Interviewer: What surface does the binder cover, and where do we start?

Designer: A largely hydrophobic face of the transcriptional activator RfaH from Vibrio scophthalmi, built from strands and loops, with aromatic side chains and a few positive charges. The binder is a nanobody. Nothing here is measured in a lab: the structures and the verdict on each swap are computed.

Interviewer: The target sequence is: MDEIYSASSDCKRWFLVRCKSKQEQRASLNFSNQMITSYYPTIGVLKTSRGKTTLKQEALFPGYLFVHLDISSNYASKVNNTFGVYGFVNFAGKPQMVIA

The starting nanobody is: QVQLQESGGGLVQAGGSLRLSCAASAANFDRLPVGWYRQAPGKERAAAAAAYLDGFTYAADSVKGRFTISRDNAKNTVYLQMNSLKPEDTAVYYCAALDVSRIGLIYWGQGTQVTVSS

Modelled complex:
């Protein structure tokens, strides 16, 4: 720690990302296609349509995803350029890091 | 740990208004996304509105223009202002918080009943 006062890490951490509401599954797929692991919490909702009831998973917090990446790498720019993604959720001017 | 306490529910006539409160006991409330969810009789719980860390809010299409979510970080409280209430808004309303410090950890309140009579 003391010999390197870098805010970056040589390992992956989880960060909070905001996307367009109702596009969480698409954003997650787009991240996966870029080799970026993502996660968003869901709630089961029973939907009845034309007499059929199915259990669908909907985002618990629409528009929020967690991404697992090394923020010091080129992956940060990949997040900002992902379709439907607004970018990192920042706190005090820095991406909100999550402890897994 | 986060504990959530809903209040402000009750009986109201259609067209009326109610304001729900979600008081949180949390050390880092300013980093705590909070949403309002509702469960109508015989239905599953569904999102109504959410207040995010960066000031953005979400509202479900069924309540847009009628429900407004806001937060007061000084009081550790999230509010749901419900206007132009309809009988289909009758439900138990729950608040939930996402612990952004721990992946997948969700805290739920106990719920408050809202009943809208015609």
């Amino acid at each position: 720690m003391d010999e390197i006062y870098s805010a970056s890490s040589d390992c992956k951490r989880w960060f909070l990302v905001r996307c367009k509401s109702k596009q969480e599954q698409r954003a997650s797929l787009n991240f996966s296609n870029q080799m970026i692991t993502s996660y968003y919490p869901t709630i089961g909702v029973l939907k009845t349509s034309r007499g059929k009831t199915t259990l669908k998973q909907e985002a618990l917090f629409p528009g929020y995803l967690f991404v697992h990446l090394d923020i010091s790498s080129n992956y940060a720019s990949k997040v900002n350029n992902t379709f439907g993604v607004y970018g990192f959720v920042n706190f005090a001017g820095k991406p909100q890091m999550v402890i897994a | 740990q986060v504990q959530l306490q809903e209040s402000g529910g009750g009986l109201v006539q259609a067209g009326g208004s109610l304001r729900l409160s979600c008081a949180a006991s949390a050390a880092n409330f300013d980093r705590l996304p909070v949403g309002w969810y509702r469960q109508a009789p015989g239905k599953e719980r569904a999102a109504a509105a959410a207040a995010y860390l960066d000031g953005f809010t979400y509202a479900a299409d069924s309540v847009k223009g009628r429900f407004t979510i806001s937060r007061d970080n000084a009081k550790n409280t999230v509010y749901l202002q419900m206007n132009s209430l309809k009988p289909e808004d009758t439900a138990v309303y729950y608040c939930a918080a996402l612990d952004v410090s721990r992946i997948g950890l969700i805290y739920w309140g106990q719920g408050t009943q809202v009943t809208v009579s015609s």

Numbering runs straight along each chain, with no antibody scheme, and each trial is compared with the incumbent, the best design so far. What about I to L at position 103 with I to F at position 106, both in CDR3?

Designer: Computed binding goes up, making this the incumbent. L103 keeps isoleucine's contacts with the target's W14, Y39, F66 and V98, and adds A100 and a backbone hydrogen bond to I99. F106 still lies against target P41 and L60 and now reaches F61. Either could be improving the hydrophobic fit.

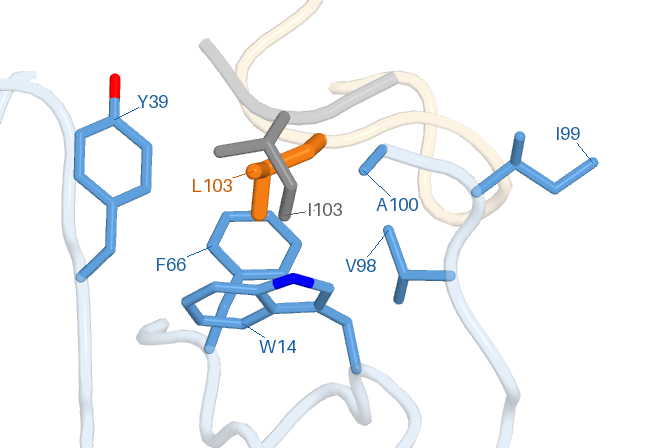
I to L at position 103 beside target W14, Y39, F66, V98, I99 and A100, with the old side chain gray, the new one orange and the target blue. Throughout, dashed lines are the polar contacts of just the one model drawn; the discussion ignores those that don't recur across predictions.

Interviewer: A to G at position 50 in CDR2, with S to T at position 101 in CDR3?

Designer: The prediction hardly moves, so the incumbent stays. Glycine gives up alanine's contact with target F61, while threonine keeps the hydrogen bond to target I99. That bond joins two backbones, so it plausibly tolerates a different side chain.

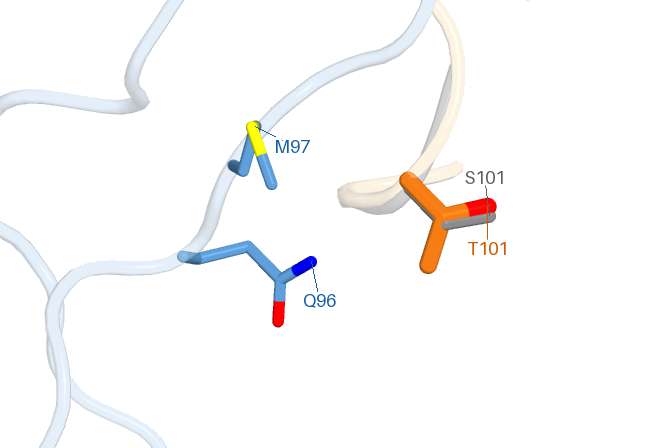
S to T at position 101, with target Q96 and M97.

Interviewer: L to P at position 53, in CDR2?

Designer: This comes out ahead in the prediction and is kept. Proline has no backbone NH, and leucine's backbone hydrogen bond to target Y64 goes, but the contact with F91 stays. Binder F56 now meets target R18, and binder V100 meets Y64. Proline's ring may hold the loop in a shape that suits this surface.

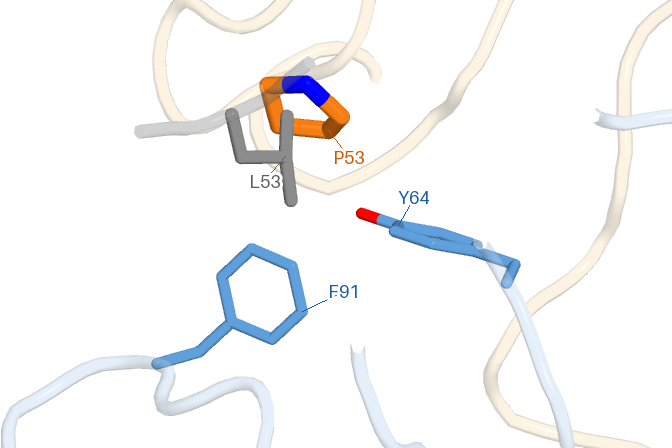
L to P at position 53, with target Y64 and F91.

Interviewer: R to S at position 31, in CDR1?

Designer: That is expected to reduce affinity, and it is dropped. Arginine rests against target F91 and hydrogen-bonds to Q96. Serine keeps only the F91 contact, probably lacking the reach for both. Binder V100 also loses its backbone bond to Q96.

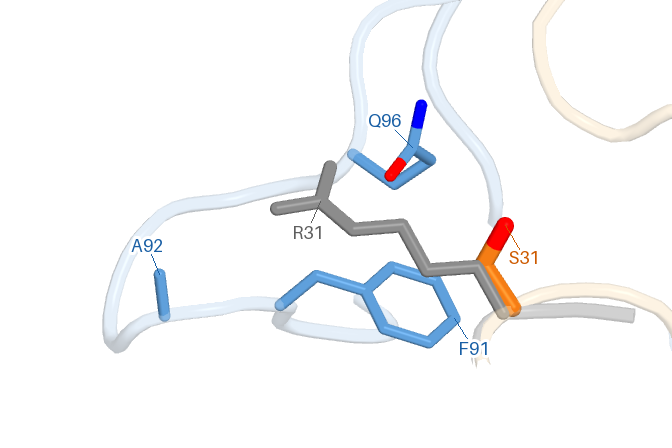
R to S at position 31, with target F91, A92 and Q96.

Interviewer: F to G at position 106?

Designer: It scores below the incumbent, so phenylalanine stays. The ring covers target L60, which glycine only grazes. New contacts elsewhere apparently cannot make up for leaving that hydrophobic spot less covered.

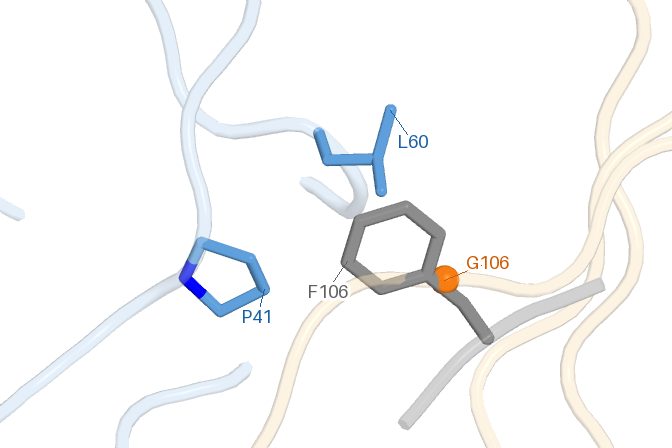
F to G at position 106, with target P41 and L60.

Interviewer: P to R at position 53, together with L to Y at position 103?

Designer: Computed binding falls sharply, and both are discarded. The variant has no reliable placement on the target, so there are no new contacts to read. Arginine puts a charge where proline met target F91, and tyrosine brings bulk to leucine's site among W14, Y39, F66 and V98. Either or both could be responsible.

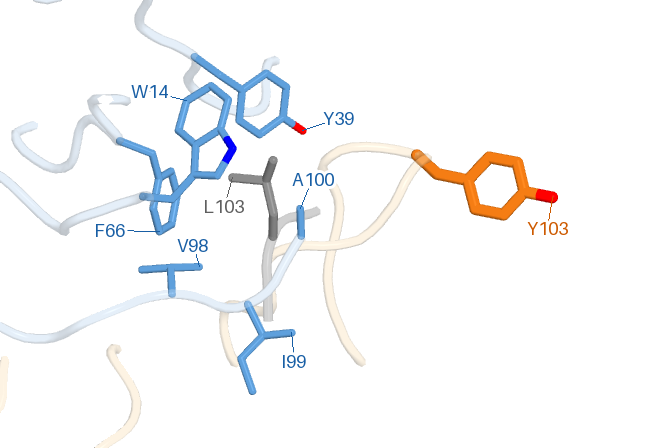
L to Y at position 103, laid onto the earlier design's pose, with target W14, Y39, F66, V98, I99 and A100.

Interviewer: P to A at position 33, in CDR1?

Designer: It outperforms the incumbent in silico and replaces it. Proline touches target F61 and Y64, whereas alanine here touches only F61. But binder P53 now lies against Y64, and binder D54 hydrogen-bonds to it. The smaller residue may let CDR2 settle around that tyrosine.

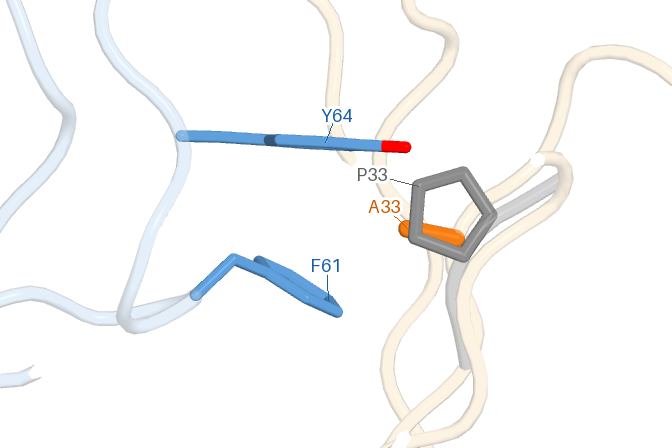
P to A at position 33, with target F61 and Y64.

Interviewer: D to F at position 54, in CDR2?

Designer: The design scores far below the incumbent and is set aside. Aspartate forms a salt bridge with target R18, hydrogen-bonds to Y64, and touches V89 and F91. With phenylalanine, the model finds no convincing complex. A bulky, uncharged ring can supply neither polar interaction, which likely matters despite the hydrophobic neighbors.

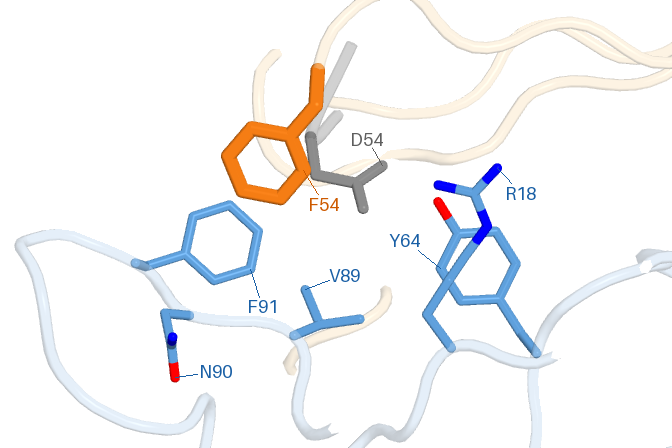
D to F at position 54, with target R18, Y64, V89, N90 and F91.

Interviewer: S to K at position 101 and G to D at position 104, both in CDR3?

Designer: The pair comes out behind in the prediction and is not kept. Lysine retains the backbone bond to target I99 and adds contact with Q96, while aspartate hydrogen-bonds to target Y39. However, binder R31 loses both F91 and Q96. The new contacts may come at the expense of more useful ones.

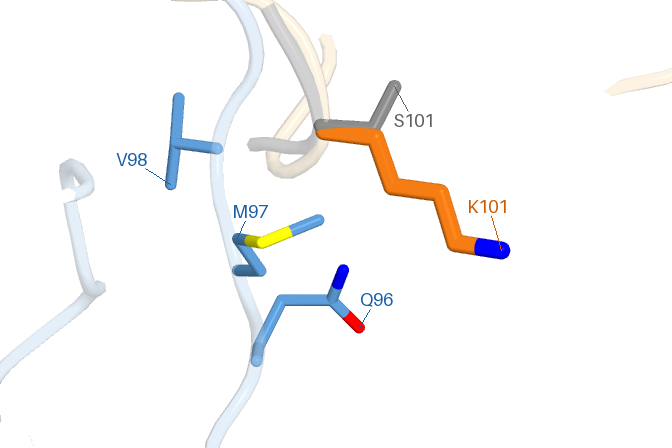
S to K at position 101, with target Q96, M97 and V98.

Interviewer: R to V at position 102 in CDR3, with F to I at position 106?

Designer: Together they are expected to enhance affinity, and both carry forward. Position 102 only brushes target V98 and I99, before and after. Isoleucine, the starting residue at 106, covers target P41 and L60 as phenylalanine does. A few contacts elsewhere disappear, so the contacts don't explain the gain.

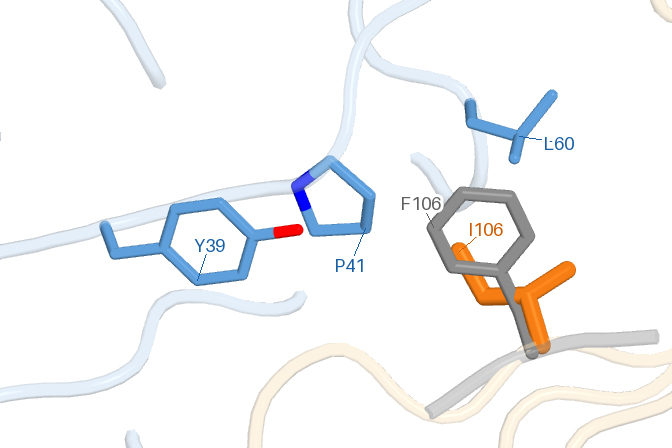
F to I at position 106, with target Y39, P41 and L60.

Interviewer: R to N at position 31?

Designer: Computed binding goes down, and arginine stays. Asparagine holds neither target F91 nor Q96 steadily. As with serine, a short polar side chain seems unable to replace arginine's long stem and hydrogen-bonding tip.

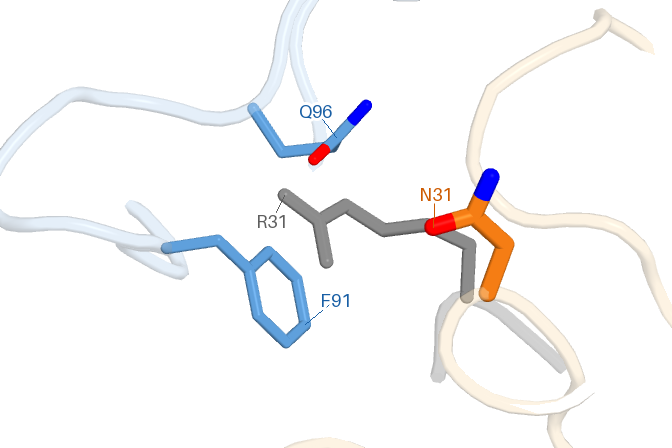
R to N at position 31, with target F91 and Q96.

Interviewer: V to I at position 34 in CDR1, plus L to F at position 103?

Designer: This underperforms in silico, leaving the incumbent in place. Either residue at 34 scarcely meets target F61. Phenylalanine at 103 keeps target W14, Y39, V98 and the I99 backbone bond, but loses F66. A flat ring may fit there less well than leucine, though the swap at 34 could contribute.

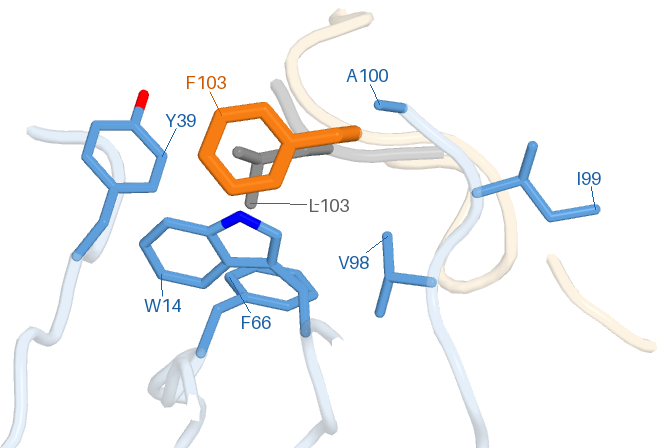
L to F at position 103, with target W14, Y39, F66, V98, I99 and A100.

Interviewer: R to S at position 31, now with Y to F at position 52 in CDR2?

Designer: Predicted affinity drops steeply, and neither is kept. Serine loses target F91 and Q96. Phenylalanine still contacts target F61 and Y64, but lacks tyrosine's hydroxyl, and the hydrogen bond to the P62 backbone goes. Serine alone cost less, which suggests the hydroxyl matters, although that was on an earlier incumbent.

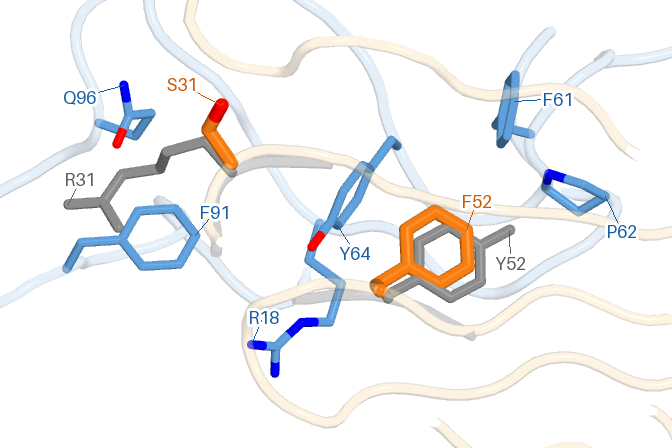
Y to F at position 52 and R to S at position 31, with target R18, F61, P62, Y64, F91 and Q96.

Interviewer: L to T at position 98, in CDR3?

Designer: It comes out far behind in the prediction, so leucine remains. Leucine spans target F61 and F66, while threonine reaches only F61. Shorter and more polar, it probably leaves this aromatic patch poorly filled. Binder R31 also loses its bond to target Q96.

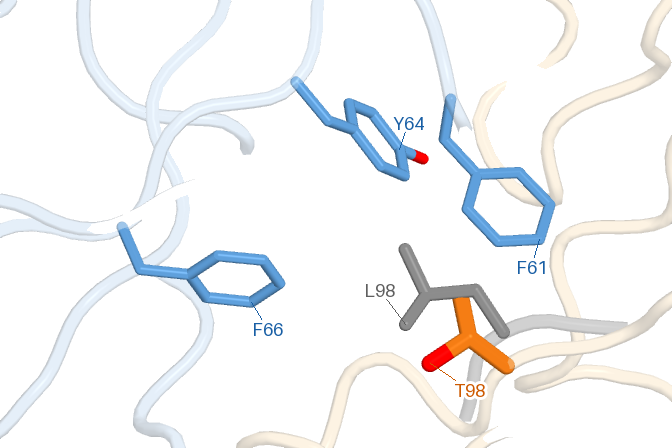
L to T at position 98, with target F61, Y64 and F66.

Interviewer: R to N at position 31, combined with D to N at position 54?

Designer: Computed binding plunges, and the incumbent stands. N31 hardly touches target F91, and N54 loses the R18 salt bridge and the Y64 hydrogen bond. The swap at 31 alone did less harm on this same incumbent, so the extra loss points to position 54. Asparagine is about aspartate's size, which suggests the charge is what counts.

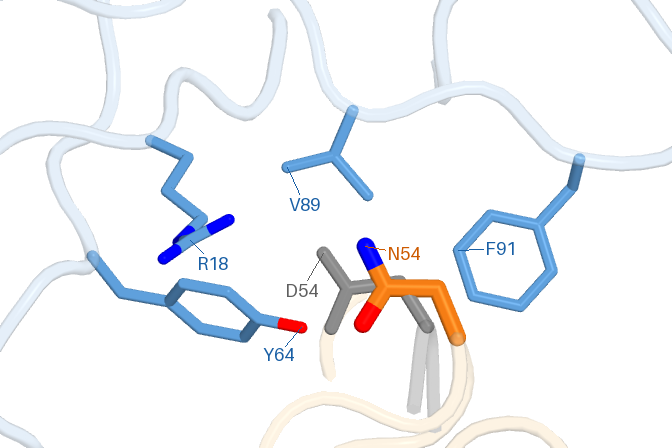
D to N at position 54, with target R18, Y64, V89 and F91.

Interviewer: F to E at position 56, in CDR2?

Designer: It scores level with the incumbent, which stays. Glutamate lies against target R18 as phenylalanine does, without forming a salt bridge. Framework D61 loses its own salt bridge to target K22, so that pairing may be dispensable.

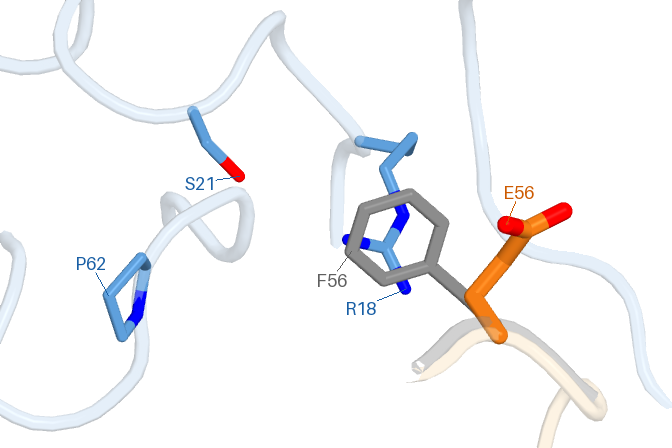
F to E at position 56, with target R18, S21 and P62.

Interviewer: Y to F at position 52, with P to L at position 53?

Designer: The pair badly underperforms in silico and is dropped. F52 loses target F61 and the P62 hydrogen bond, though it gains R18. L53 regains its backbone bond to target Y64 but leaves F91, and binder D54 loses Y64 and V89. CDR2 seems to sit differently, and the swaps' shares cannot be separated.

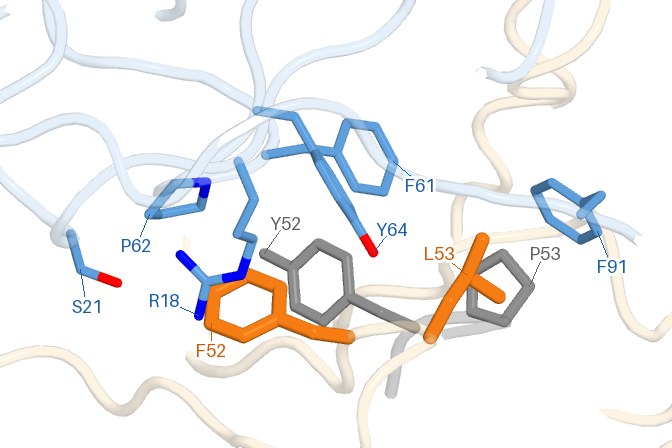
Y to F at position 52 and P to L at position 53, with target R18, S21, F61, P62, Y64 and F91.

Interviewer: Which design is best overall?

Designer: The one from the trial that paired valine at 102 with isoleucine at 106. It scores far above the start, with a confidently predicted interface. It carries P to A at position 33, L to P at position 53, R to V at position 102 and I to L at position 103.

Its sequence is: QVQLQESGGGLVQAGGSLRLSCAASAANFDRLAVGWYRQAPGKERAAAAAAYPDGFTYAADSVKGRFTISRDNAKNTVYLQMNSLKPEDTAVYYCAALDVSVLGLIYWGQGTQVTVSS

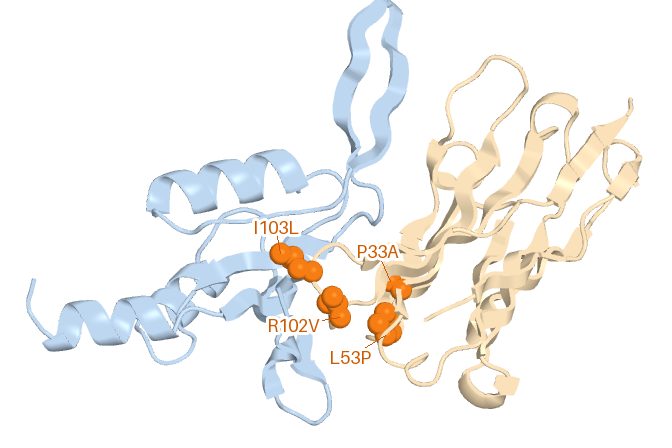
The whole final complex, with the target pale blue, the binder pale orange and side chains that differ from the start as orange spheres.

Interviewer: What does this target want from a binder?

Designer: The predictions favor hydrophobic side chains in CDR3: leucine at 98 against target F61 and F66, leucine at 103 beside W14 and Y39, and isoleucine or phenylalanine at 106 over L60. They favor a negative charge at 54 for target R18 and Y64, a long arginine at 31 for F91 and Q96, and probably tyrosine at 52 for the P62 backbone. Alanine at 33 and proline at 53 suit the region around target Y64, while position 56 looks tolerant.

They disfavor short polar residues at 31 or 98, glycine at 106 and losing the charge at 54. Aromatic rings at 103 also look risky, though they appear only alongside other swaps.